Engineer: The target is a bacterial DUF1858 domain-containing protein: MITKDMTVGQVLRSYPQTVQTFLELGMHCLGCPSSTMESIEGAALTHGKKPDELVEKLNKVIAAN

The starting binder is an antibody Fv: VH: EVQLVESGGGLVQPGGSLRLSCAASGFTFSSFFMNWVRQAPGKGLEWVGEILDKQFSYTTHYAESVKGRFTISRDDSKNSLYLQMNSLKTEDTAVYYCARDNVGGPDAEGEREQSGPWGQGTTVTVSS VL: DIVMTQTPLSLSVTPGQPASISCKSSQSLPSWVLRMFLNWVLQKPGQSPQRLIYEASNRASGVPDRFSGSGSGTDFTLKISRVEAEDVGVYYCMQELYHVTFGQGTKLEIK

A model of the two together, with the target as the first chain:
């Protein structure tokens, strides 16, 4: 289970299939994380998204495998 | 002062087993993913495997060359990383390093900038 | 696994001159992804490896500013603006995104 206080680096390392979800958030443009240490919550807020919605989307991706 | 200290190396026959240990100090061990890396005599660095932290259920991944023979574990209460090596081959002869991954949880911020803590290595020789 | 290919594999440099080492990955990923996990490691003679650069361009603590890293996508470069005698050793690029892999190493020597 991914939680909002995990870092982007941890999530990408643990679940490479989540790369596409972060791209859809806009993490290839303005507001992309400059560091692996950015929290999932911080990444969502930086991109104008609700943290709980990002967390839910990420967890659906890893459950679908 | 950040330190990683490997131990448990030695001479072993092909087909034998060894258990390596790595004692960590000076950083928040439980917040980092950890790696084993090896270097055969006169060769480059080769990744052996990794173990994730508690938030990721201590999941392990291995290089194809050691998969099924090596097992990585950790004990966060003892700041220790372990490598169980079974069915050893002459190709496993190397210096084995434990290494802190640059990826960690939120509590690891500020520590990952430290010049990469790698241990001094422990030598494993697999020879008849 | 992501294969990291370094060039050159050996480099002989006059002190005070610049040096440049290239690292290329076998897989094309979005530019920010691999960059976030791209490291440069130096192993000086008789020593354990040490991390010089993380996230492609950030110097680890204590690394002189004559070392710089750059690149994105599949192509990454380590530059030393003026090589000093203490810079001798083997330089590895290393990705930590998926199944940590190292380049073959570049041996830097003083000419």
């Amino acid at each position: 289970m991914i939680t909002k206080d995990m870092t982007v680096g941890q999530v990408l390392r643990s679940y490479p299939q989540t790369v596409q979800t972060f791209l859809e958030l806009g993490m290839h443009c303005l507001g992309c994380p400059s560091s692996t240490m950015e929290s999932i919550e911080g990444a969502a807020l930086t991109h104008g998204k609700k943290p709980d919605e990002l967390v839910e989307k990420l967890n659906k991706v890893i459950a679908a495998n | 002062e950040v330190q990683l200290v490997e131990s448990g190396g030695g001479l072993v026959q092909p087909g034998g087993s060894l258990r390596l240990s790595c004692a960590a100090s000076g950083f928040t061990f439980s917040s980092f993913f950890m790696n084993w890396v090896r270097q055969a005599p006169g060769k480059g660095l080769e990744w052996v495997g990794e173990i994730l932290d508690k938030q990721f259920s201590y999941t392990t991944h291995y290089a194809e060359s050691v998969k099924g023979r090596f097992t990585i574990s950790r004990d966060d209460s003892k700041n220790s990383l372990y490598l169980q090596m079974n069915s050893l081959k002459t190709e496993d002869t190397a210096v084995y390093y434990c290494a802190r991954d640059n990826v960690g949880g939120p509590d690891a911020e500020g520590e990952r900038e430290q010049s990469g803590p790698w241990g001094q290595g422990t030598t494993v020789t697999v020879s008849s | 696994d992501i294969v990291m290919t370094q060039t050159p594999l050996s480099l002989s440099v006059t002190p005070g001159q610049p040096a440049s080492i290239s690292c290329k990955s076998s897989q094309s990923l979005p530019s920010w992804v691999l960059r976030m996990f791209l490291n440069w490691v130096l192993q000086k003679p008789g020593q354990s490896p040490q991390r010089l650069i993380y996230e492609a361009s950030n110097r680890a603590s204590g690394v002189p500013d004559r070392f710089s890293g750059s690149g994105s996508g599949t192509d990454f470069t380590l530059k030393i603006s003026r090589v000093e005698a203490e810079d001798v050793g083997v330089y590895y690029c290393m990705q930590e995104l998926y199944h940590v892999t190292f380049g073959q190493g570049t041996k830097l020597e003083i000419k």

How does it sit on the target?

Analyst: Every structure and binding effect discussed here is computed rather than measured. Numbering is sequential along each chain, with antibody residues marked heavy or light; all others are the target's.

The interface centers on the target helix carrying Gln10, Arg13 and Ser14. Heavy Glu50 and heavy Asp101 form salt bridges with Arg13, heavy Phe33 lies against Gln10 and Arg13, and heavy Phe56 covers a patch including Met6 and Tyr15. Light Trp32 rests on hydrophobic Leu12, Phe22, Leu23 and Met27.

Engineer: With that as the template, what does heavy L52R + R112E do?

Analyst: Predicted affinity rises, and this becomes the template. Heavy Arg52 lies against Ser14 as the leucine did, despite the nearby positive charge of Arg13. In CDR-H3, heavy Glu112 gives up the arginine's hydrogen bonds to Ser35 and Thr36 but stays against Met37. Heavy Gln55 gains a hydrogen bond to Asp5, which may help, though neither substitution can be credited alone.

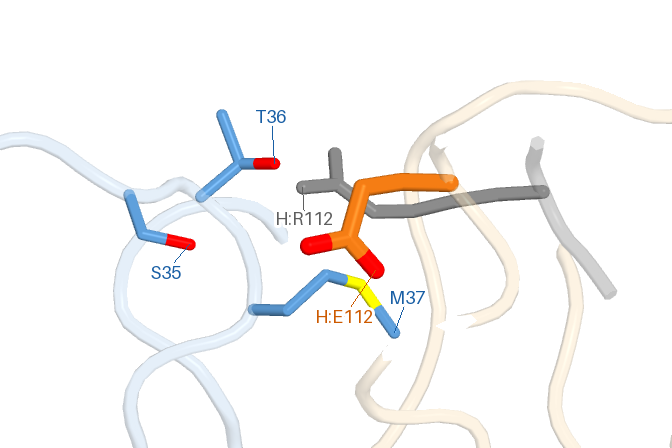
Heavy R112E beside target Ser35, Thr36 and Met37, with the old side chain gray, the new one orange and target residues blue. Only one of the repeated predictions is pictured each time, with dashes for its possible hydrogen bonds; the text counts only contacts that most of the models share.

Engineer: What about light V33P + R35D + Y98G?

Analyst: Predicted binding is improved, and all three carry forward. Light Tyr98 leaned on Pro16, whereas the glycine hydrogen-bonds through its backbone to Arg13, including that residue's main chain. Glycine's flexibility plausibly lets CDR-L3 settle closer. Light Pro33 keeps the valine's contact with Val19, and light position 35 has no lasting contact before or after.

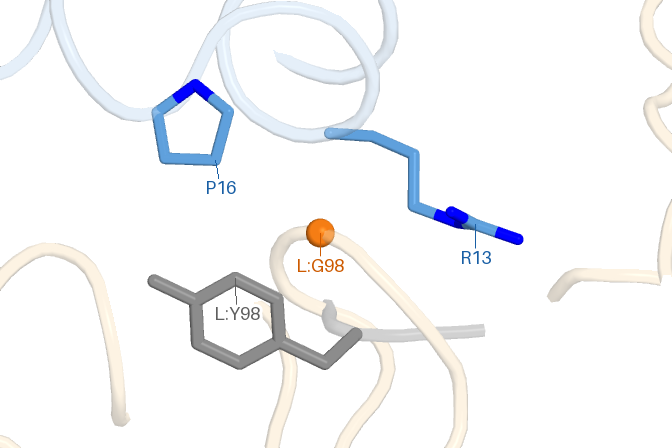
Light Y98G with target Arg13 and Pro16.

Engineer: How does heavy R52H + F56T fare?

Analyst: Predicted binding is essentially unchanged, so the template stays. Heavy His52 loses the arginine's recently formed hydrogen bond to the Ser14 backbone, and heavy Thr56 keeps only Gln10 from the phenylalanine's broad patch. New hydrogen bonds, from heavy Gln55 to Gln10 and the heavy Asn102 backbone to Thr36, may compensate.

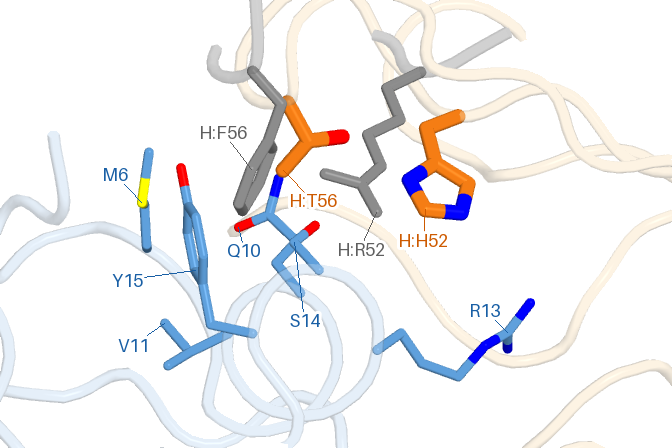
Heavy R52H + F56T with target Met6, Gln10, Arg13, Ser14 and Tyr15.

Engineer: And heavy F33T + D101Y + V103Y?

Analyst: Predicted affinity falls sharply. No reliable bound arrangement emerges, so the new contacts are unknown. The round removes the ring against Gln10 and Arg13, deletes a salt bridge to Arg13, and enlarges the valine beside Gly9 and Thr36. Any of these could be responsible.

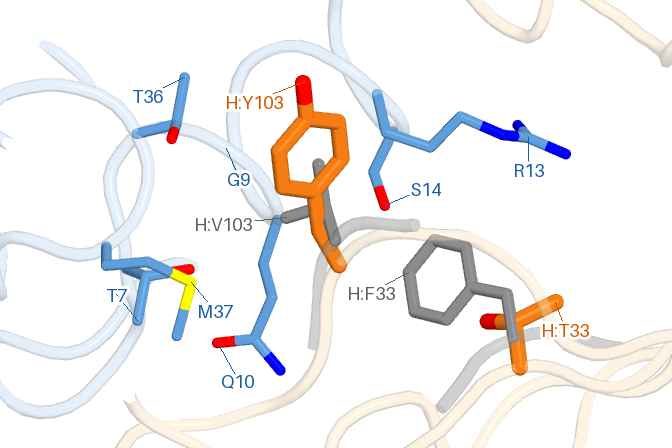
Heavy F33T + V103Y with target Gly9, Gln10, Arg13 and Thr36.

Engineer: What comes of heavy F56N + heavy E112D + light E96S?

Analyst: This variant is predicted to bind more weakly. Heavy Asn56 trades broad aromatic packing for a hydrogen bond to Ser14, while heavy Arg52 leaves Ser14 for the Arg13 backbone. Heavy Asp112 still meets Met37, and light Ser96 retains the backbone bond to Arg13. Lost packing may contribute, but threonine at heavy 56 shed much of it without a net penalty.

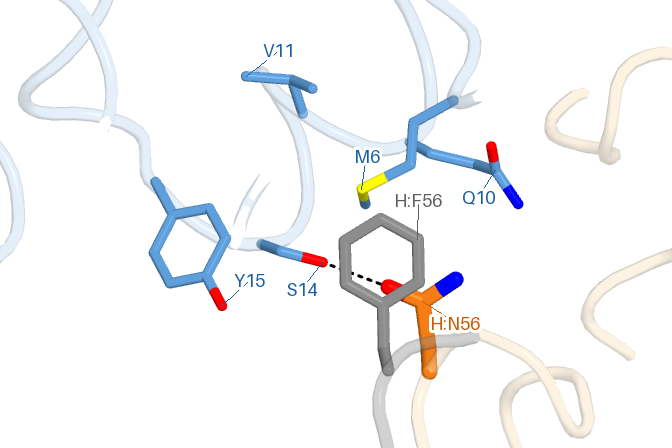
Heavy F56N with target Met6, Gln10, Val11, Ser14 and Tyr15.

Engineer: What happens with heavy R52L + light L97I?

Analyst: The pair is predicted to be harmless, with no gain to carry forward. Heavy Leu52 only grazes Ser14, losing the hydrogen bond, and light Ile97 keeps Pro16 but lets go of Leu12. Arginine at heavy 52 has now been replaced twice with little net effect, so it seems dispensable.

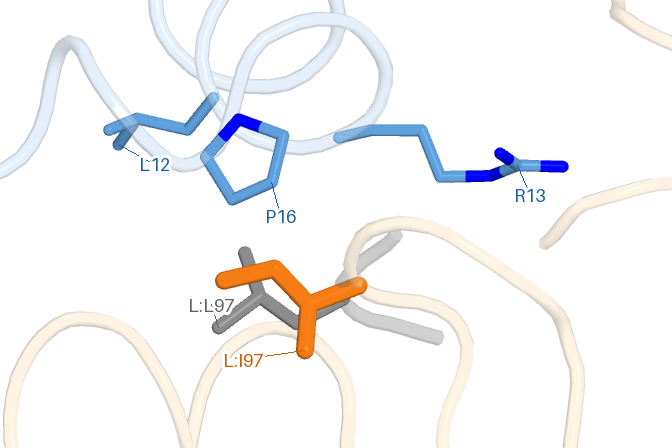
Light L97I with target Leu12, Arg13 and Pro16.

Engineer: How about heavy F33L + D101Y + V103D?

Analyst: It is computed to be strongly unfavorable, and the antibody cannot be placed with confidence. Tyrosine at heavy 101 again removes a charge partner of Arg13. Aspartate at heavy 103 puts a charge where valine lay against Gly9 and Thr36, a spot where shedding water could be costly. The effect of losing the heavy Phe33 ring cannot be separated out.

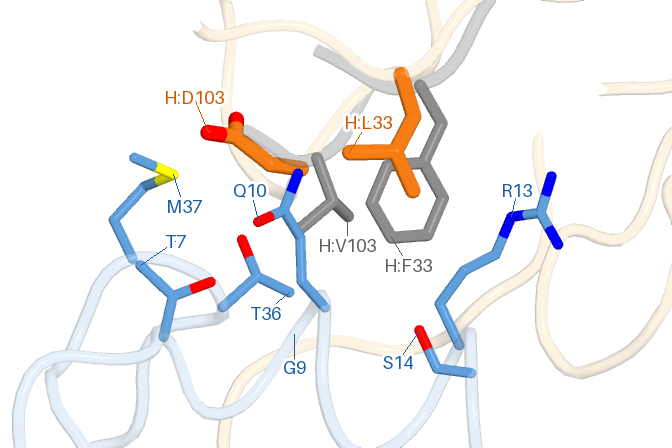
Heavy F33L + V103D laid onto the template's pose, with target Gly9, Gln10, Arg13 and Thr36.

Engineer: What does heavy F56L + heavy G105S + light L29Y give?

Analyst: Predicted binding is reduced. Heavy Leu56 reaches only Gln10, leaving Met6, Val11, Ser14 and Tyr15. Heavy Ser105 loses the backbone hydrogen bond that glycine made to Gln10. Light position 29 makes no persistent contact either way, so the heavy substitutions look the likelier causes.

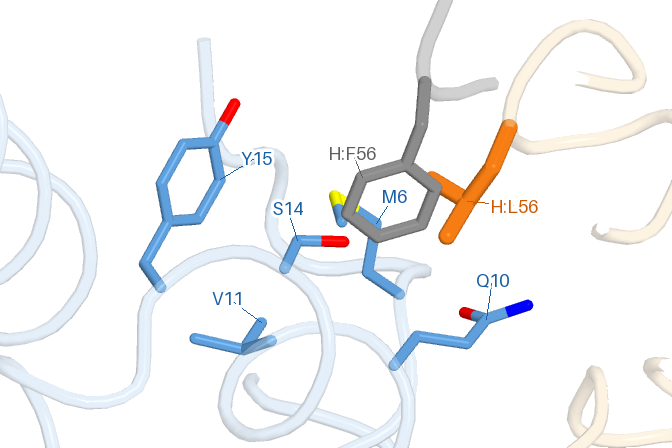
Heavy F56L with target Met6, Gln10, Val11, Ser14 and Tyr15.

Engineer: And heavy D53M + heavy D101G + light F37T?

Analyst: Predicted affinity falls steeply, with no trustworthy complex to inspect. In the template, heavy Asp53 hydrogen-bonds to Gln10, heavy Asp101 pairs with Arg13, and light Phe37 covers Gly9, Leu12 and Arg13. Another large loss accompanying replacement of heavy Asp101 suggests that its charge matters, although it is never changed alone.

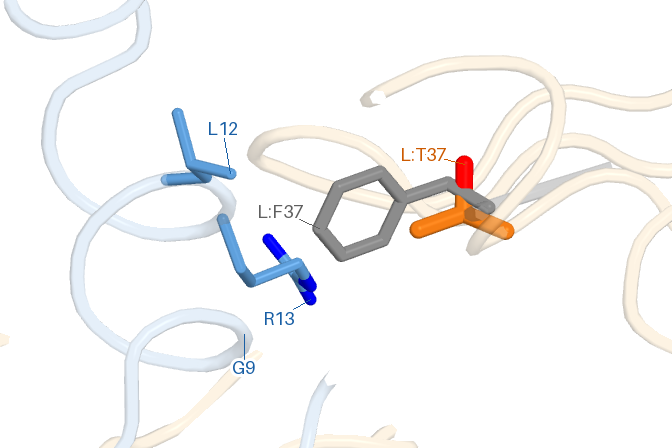
Light F37T laid onto the template's pose, with target Gly9, Leu12 and Arg13.

Engineer: What is the effect of heavy G104F + heavy G105N + light P30I?

Analyst: The set is predicted to be very harmful, and the binding geometry is unresolved. The two glycines offered backbone hydrogen bonds to Thr7 and Gln10, while light Pro30 touched Leu23. Side chains on this stretch of CDR-H3 may crowd the target or disfavor a turn that glycine adopts easily.

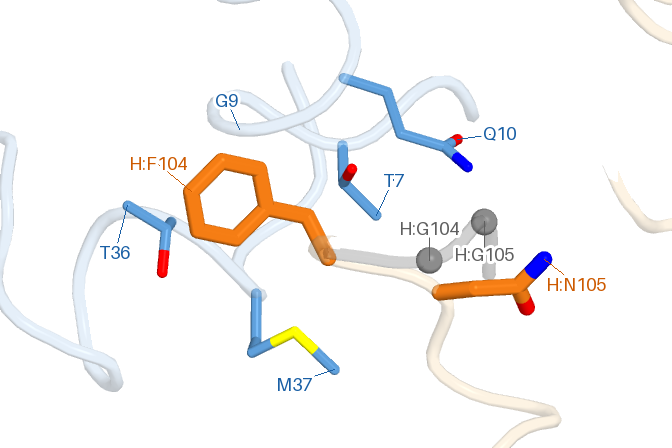
Heavy G104F + G105N with target Thr7, Gly9, Gln10, Thr36 and Met37.

Engineer: How does heavy Q55Y + light G98Q compare with the template?

Analyst: It is predicted to bind more weakly. Heavy Gln55 hydrogen-bonded to Asp5 and lay against Met6, but tyrosine only brushes them. Light Gln98 loses glycine's backbone bonds to Arg13. Both sites give up polar contacts, so either could account for the decline.

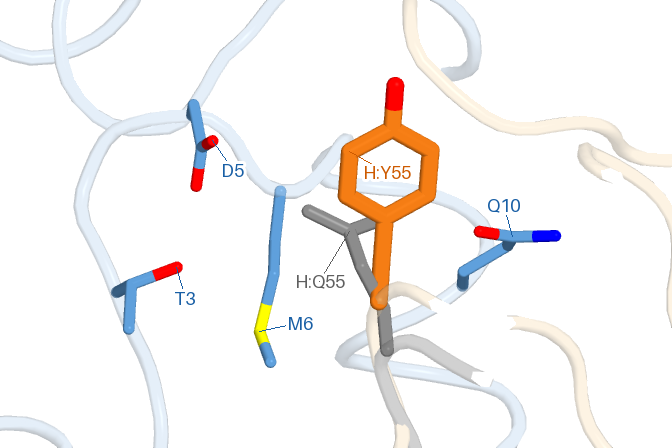
Heavy Q55Y with target Thr3, Asp5, Met6 and Gln10.

Engineer: What about heavy F33R + heavy V103H + light F37D?

Analyst: Predicted binding is greatly reduced, and no dependable placement remains. All three original side chains made nonpolar contacts around Gly9, Gln10, Leu12 and Arg13. Charged or polar replacements probably suit that close packing poorly, and heavy Arg33 could also repel target Arg13.

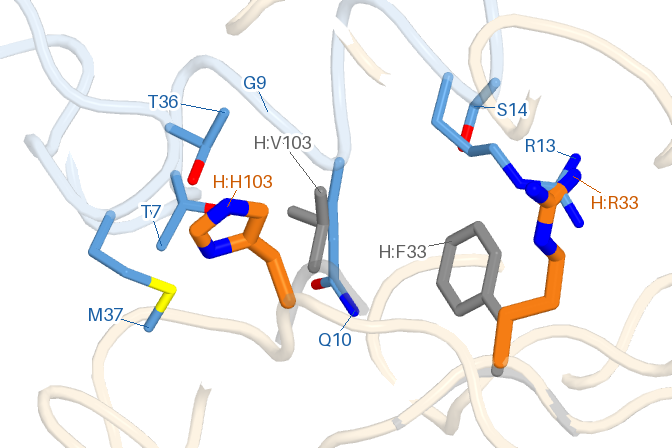
Heavy F33R + V103H laid onto the template's pose, with target Gly9, Gln10, Arg13 and Thr36.

Engineer: And heavy F33M + D53T + G110P?

Analyst: This variant is predicted to bind more tightly and becomes the template. Heavy Met33 preserves the packing against Gln10 and Arg13, so a ring appears unnecessary there. Heavy Thr53 loses the aspartate's hydrogen bond to Gln10. Heavy Pro110, like the glycine, has no stable target contact, but it may stiffen CDR-H3: heavy Glu113 now hydrogen-bonds to Thr36 and takes over Met37 from heavy Glu112, while heavy Val103 reaches Arg13. The gain belongs to the three together.

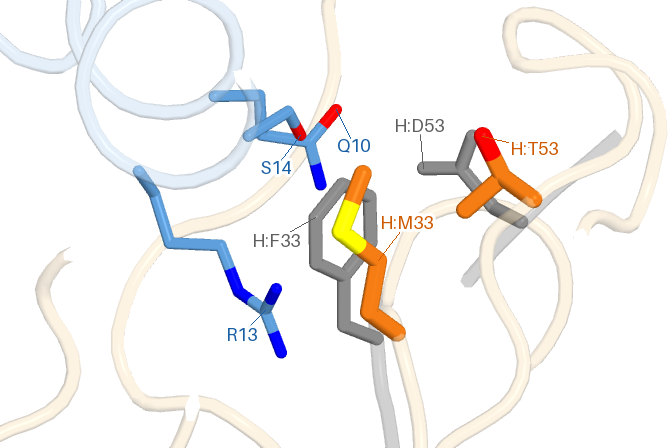
Heavy F33M + D53T with target Gln10, Arg13 and Ser14.

Engineer: What does heavy F56L + light W32I + light P33Y do?

Analyst: Predicted affinity falls a long way. Light Ile32 just skims Leu23, where tryptophan spanned Leu12, Phe22, Leu23 and Met27. Light Tyr33 keeps Val19 and exchanges Leu12 for Leu23 and Leu30, while heavy Leu56 holds Met6 and Tyr15 but loses Gln10 and Ser14. Uncovering much of the tryptophan's hydrophobic patch is a plausible cost.

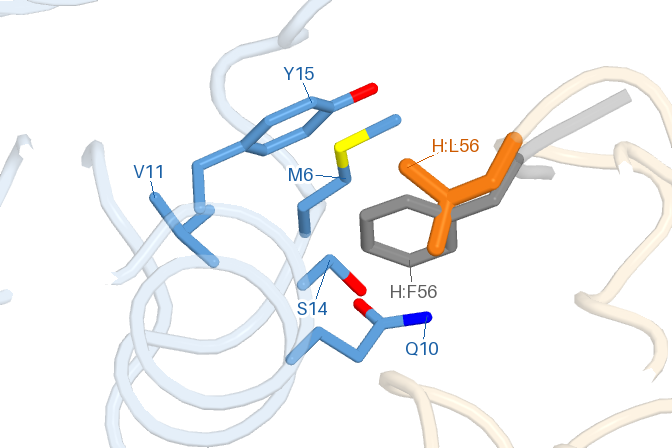
Heavy F56L beside target Met6, Gln10, Ser14 and Tyr15.

Engineer: How does heavy F56L + light E55Q + light L97Y fare?

Analyst: It is computed to be highly unfavorable, and the template stands. The local changes seem too small to explain this. Heavy Leu56 loses Gln10, light Gln55 gives up a marginal touch on Thr36, and light Tyr97 still meets Pro16. Elsewhere, the salt bridge from heavy Glu50 to Arg13 disappears, which may signal a disturbed interface center.

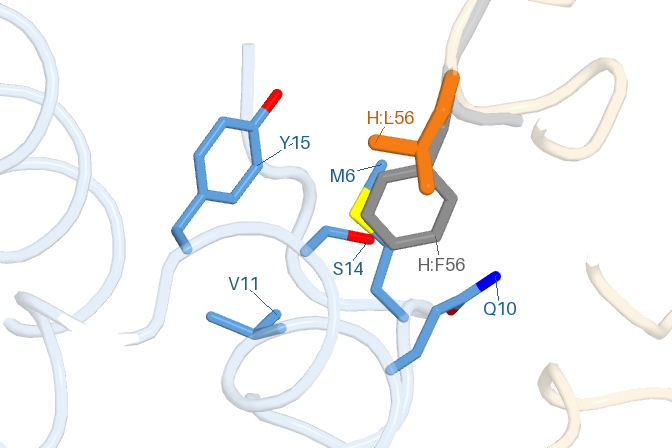
Heavy F56L among target Met6, Gln10, Val11, Ser14 and Tyr15.

Engineer: Which design is best overall?

Analyst: The one carrying heavy F33M + L52R + D53T + G110P + R112E and light V33P + R35D + Y98G. It is predicted to bind far more tightly than the start, with a confidently modelled interface. Its sequence is: VH: EVQLVESGGGLVQPGGSLRLSCAASGFTFSSFMMNWVRQAPGKGLEWVGEIRTKQFSYTTHYAESVKGRFTISRDDSKNSLYLQMNSLKTEDTAVYYCARDNVGGPDAEPEEEQSGPWGQGTTVTVSS VL: DIVMTQTPLSLSVTPGQPASISCKSSQSLPSWPLDMFLNWVLQKPGQSPQRLIYEASNRASGVPDRFSGSGSGTDFTLKISRVEAEDVGVYYCMQELGHVTFGQGTKLEIK

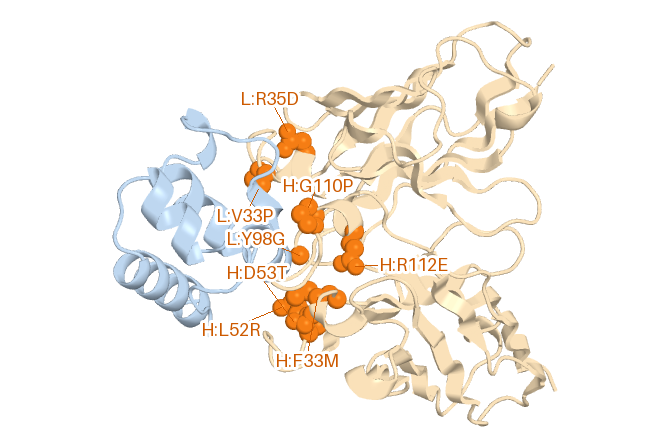
The final complex, with the target pale blue, the binder pale orange and side chains that differ from the start as orange spheres.

Engineer: What does this target want from a binder?

Analyst: The predictions favor surrounding target Arg13 with acidic side chains at heavy 50 and 101, nonpolar packing from heavy Met33, heavy Val103 and light Phe37, and backbone hydrogen bonds from light Gly98. Farther out, they favor a large aromatic at light 32 over the hydrophobic patch, and polar partners for Asp5 and Thr36, supplied by heavy Gln55 and heavy Glu113. Phenylalanine is the best-supported choice at heavy 56, although threonine is tolerated in one combination, and heavy 52 is permissive.

They disfavor removing the acids around Arg13, putting charges into the nonpolar positions beside it, and enlarging the glycines at heavy 104, heavy 105 and light 98. Because every round combines substitutions, each of these preferences is an inference.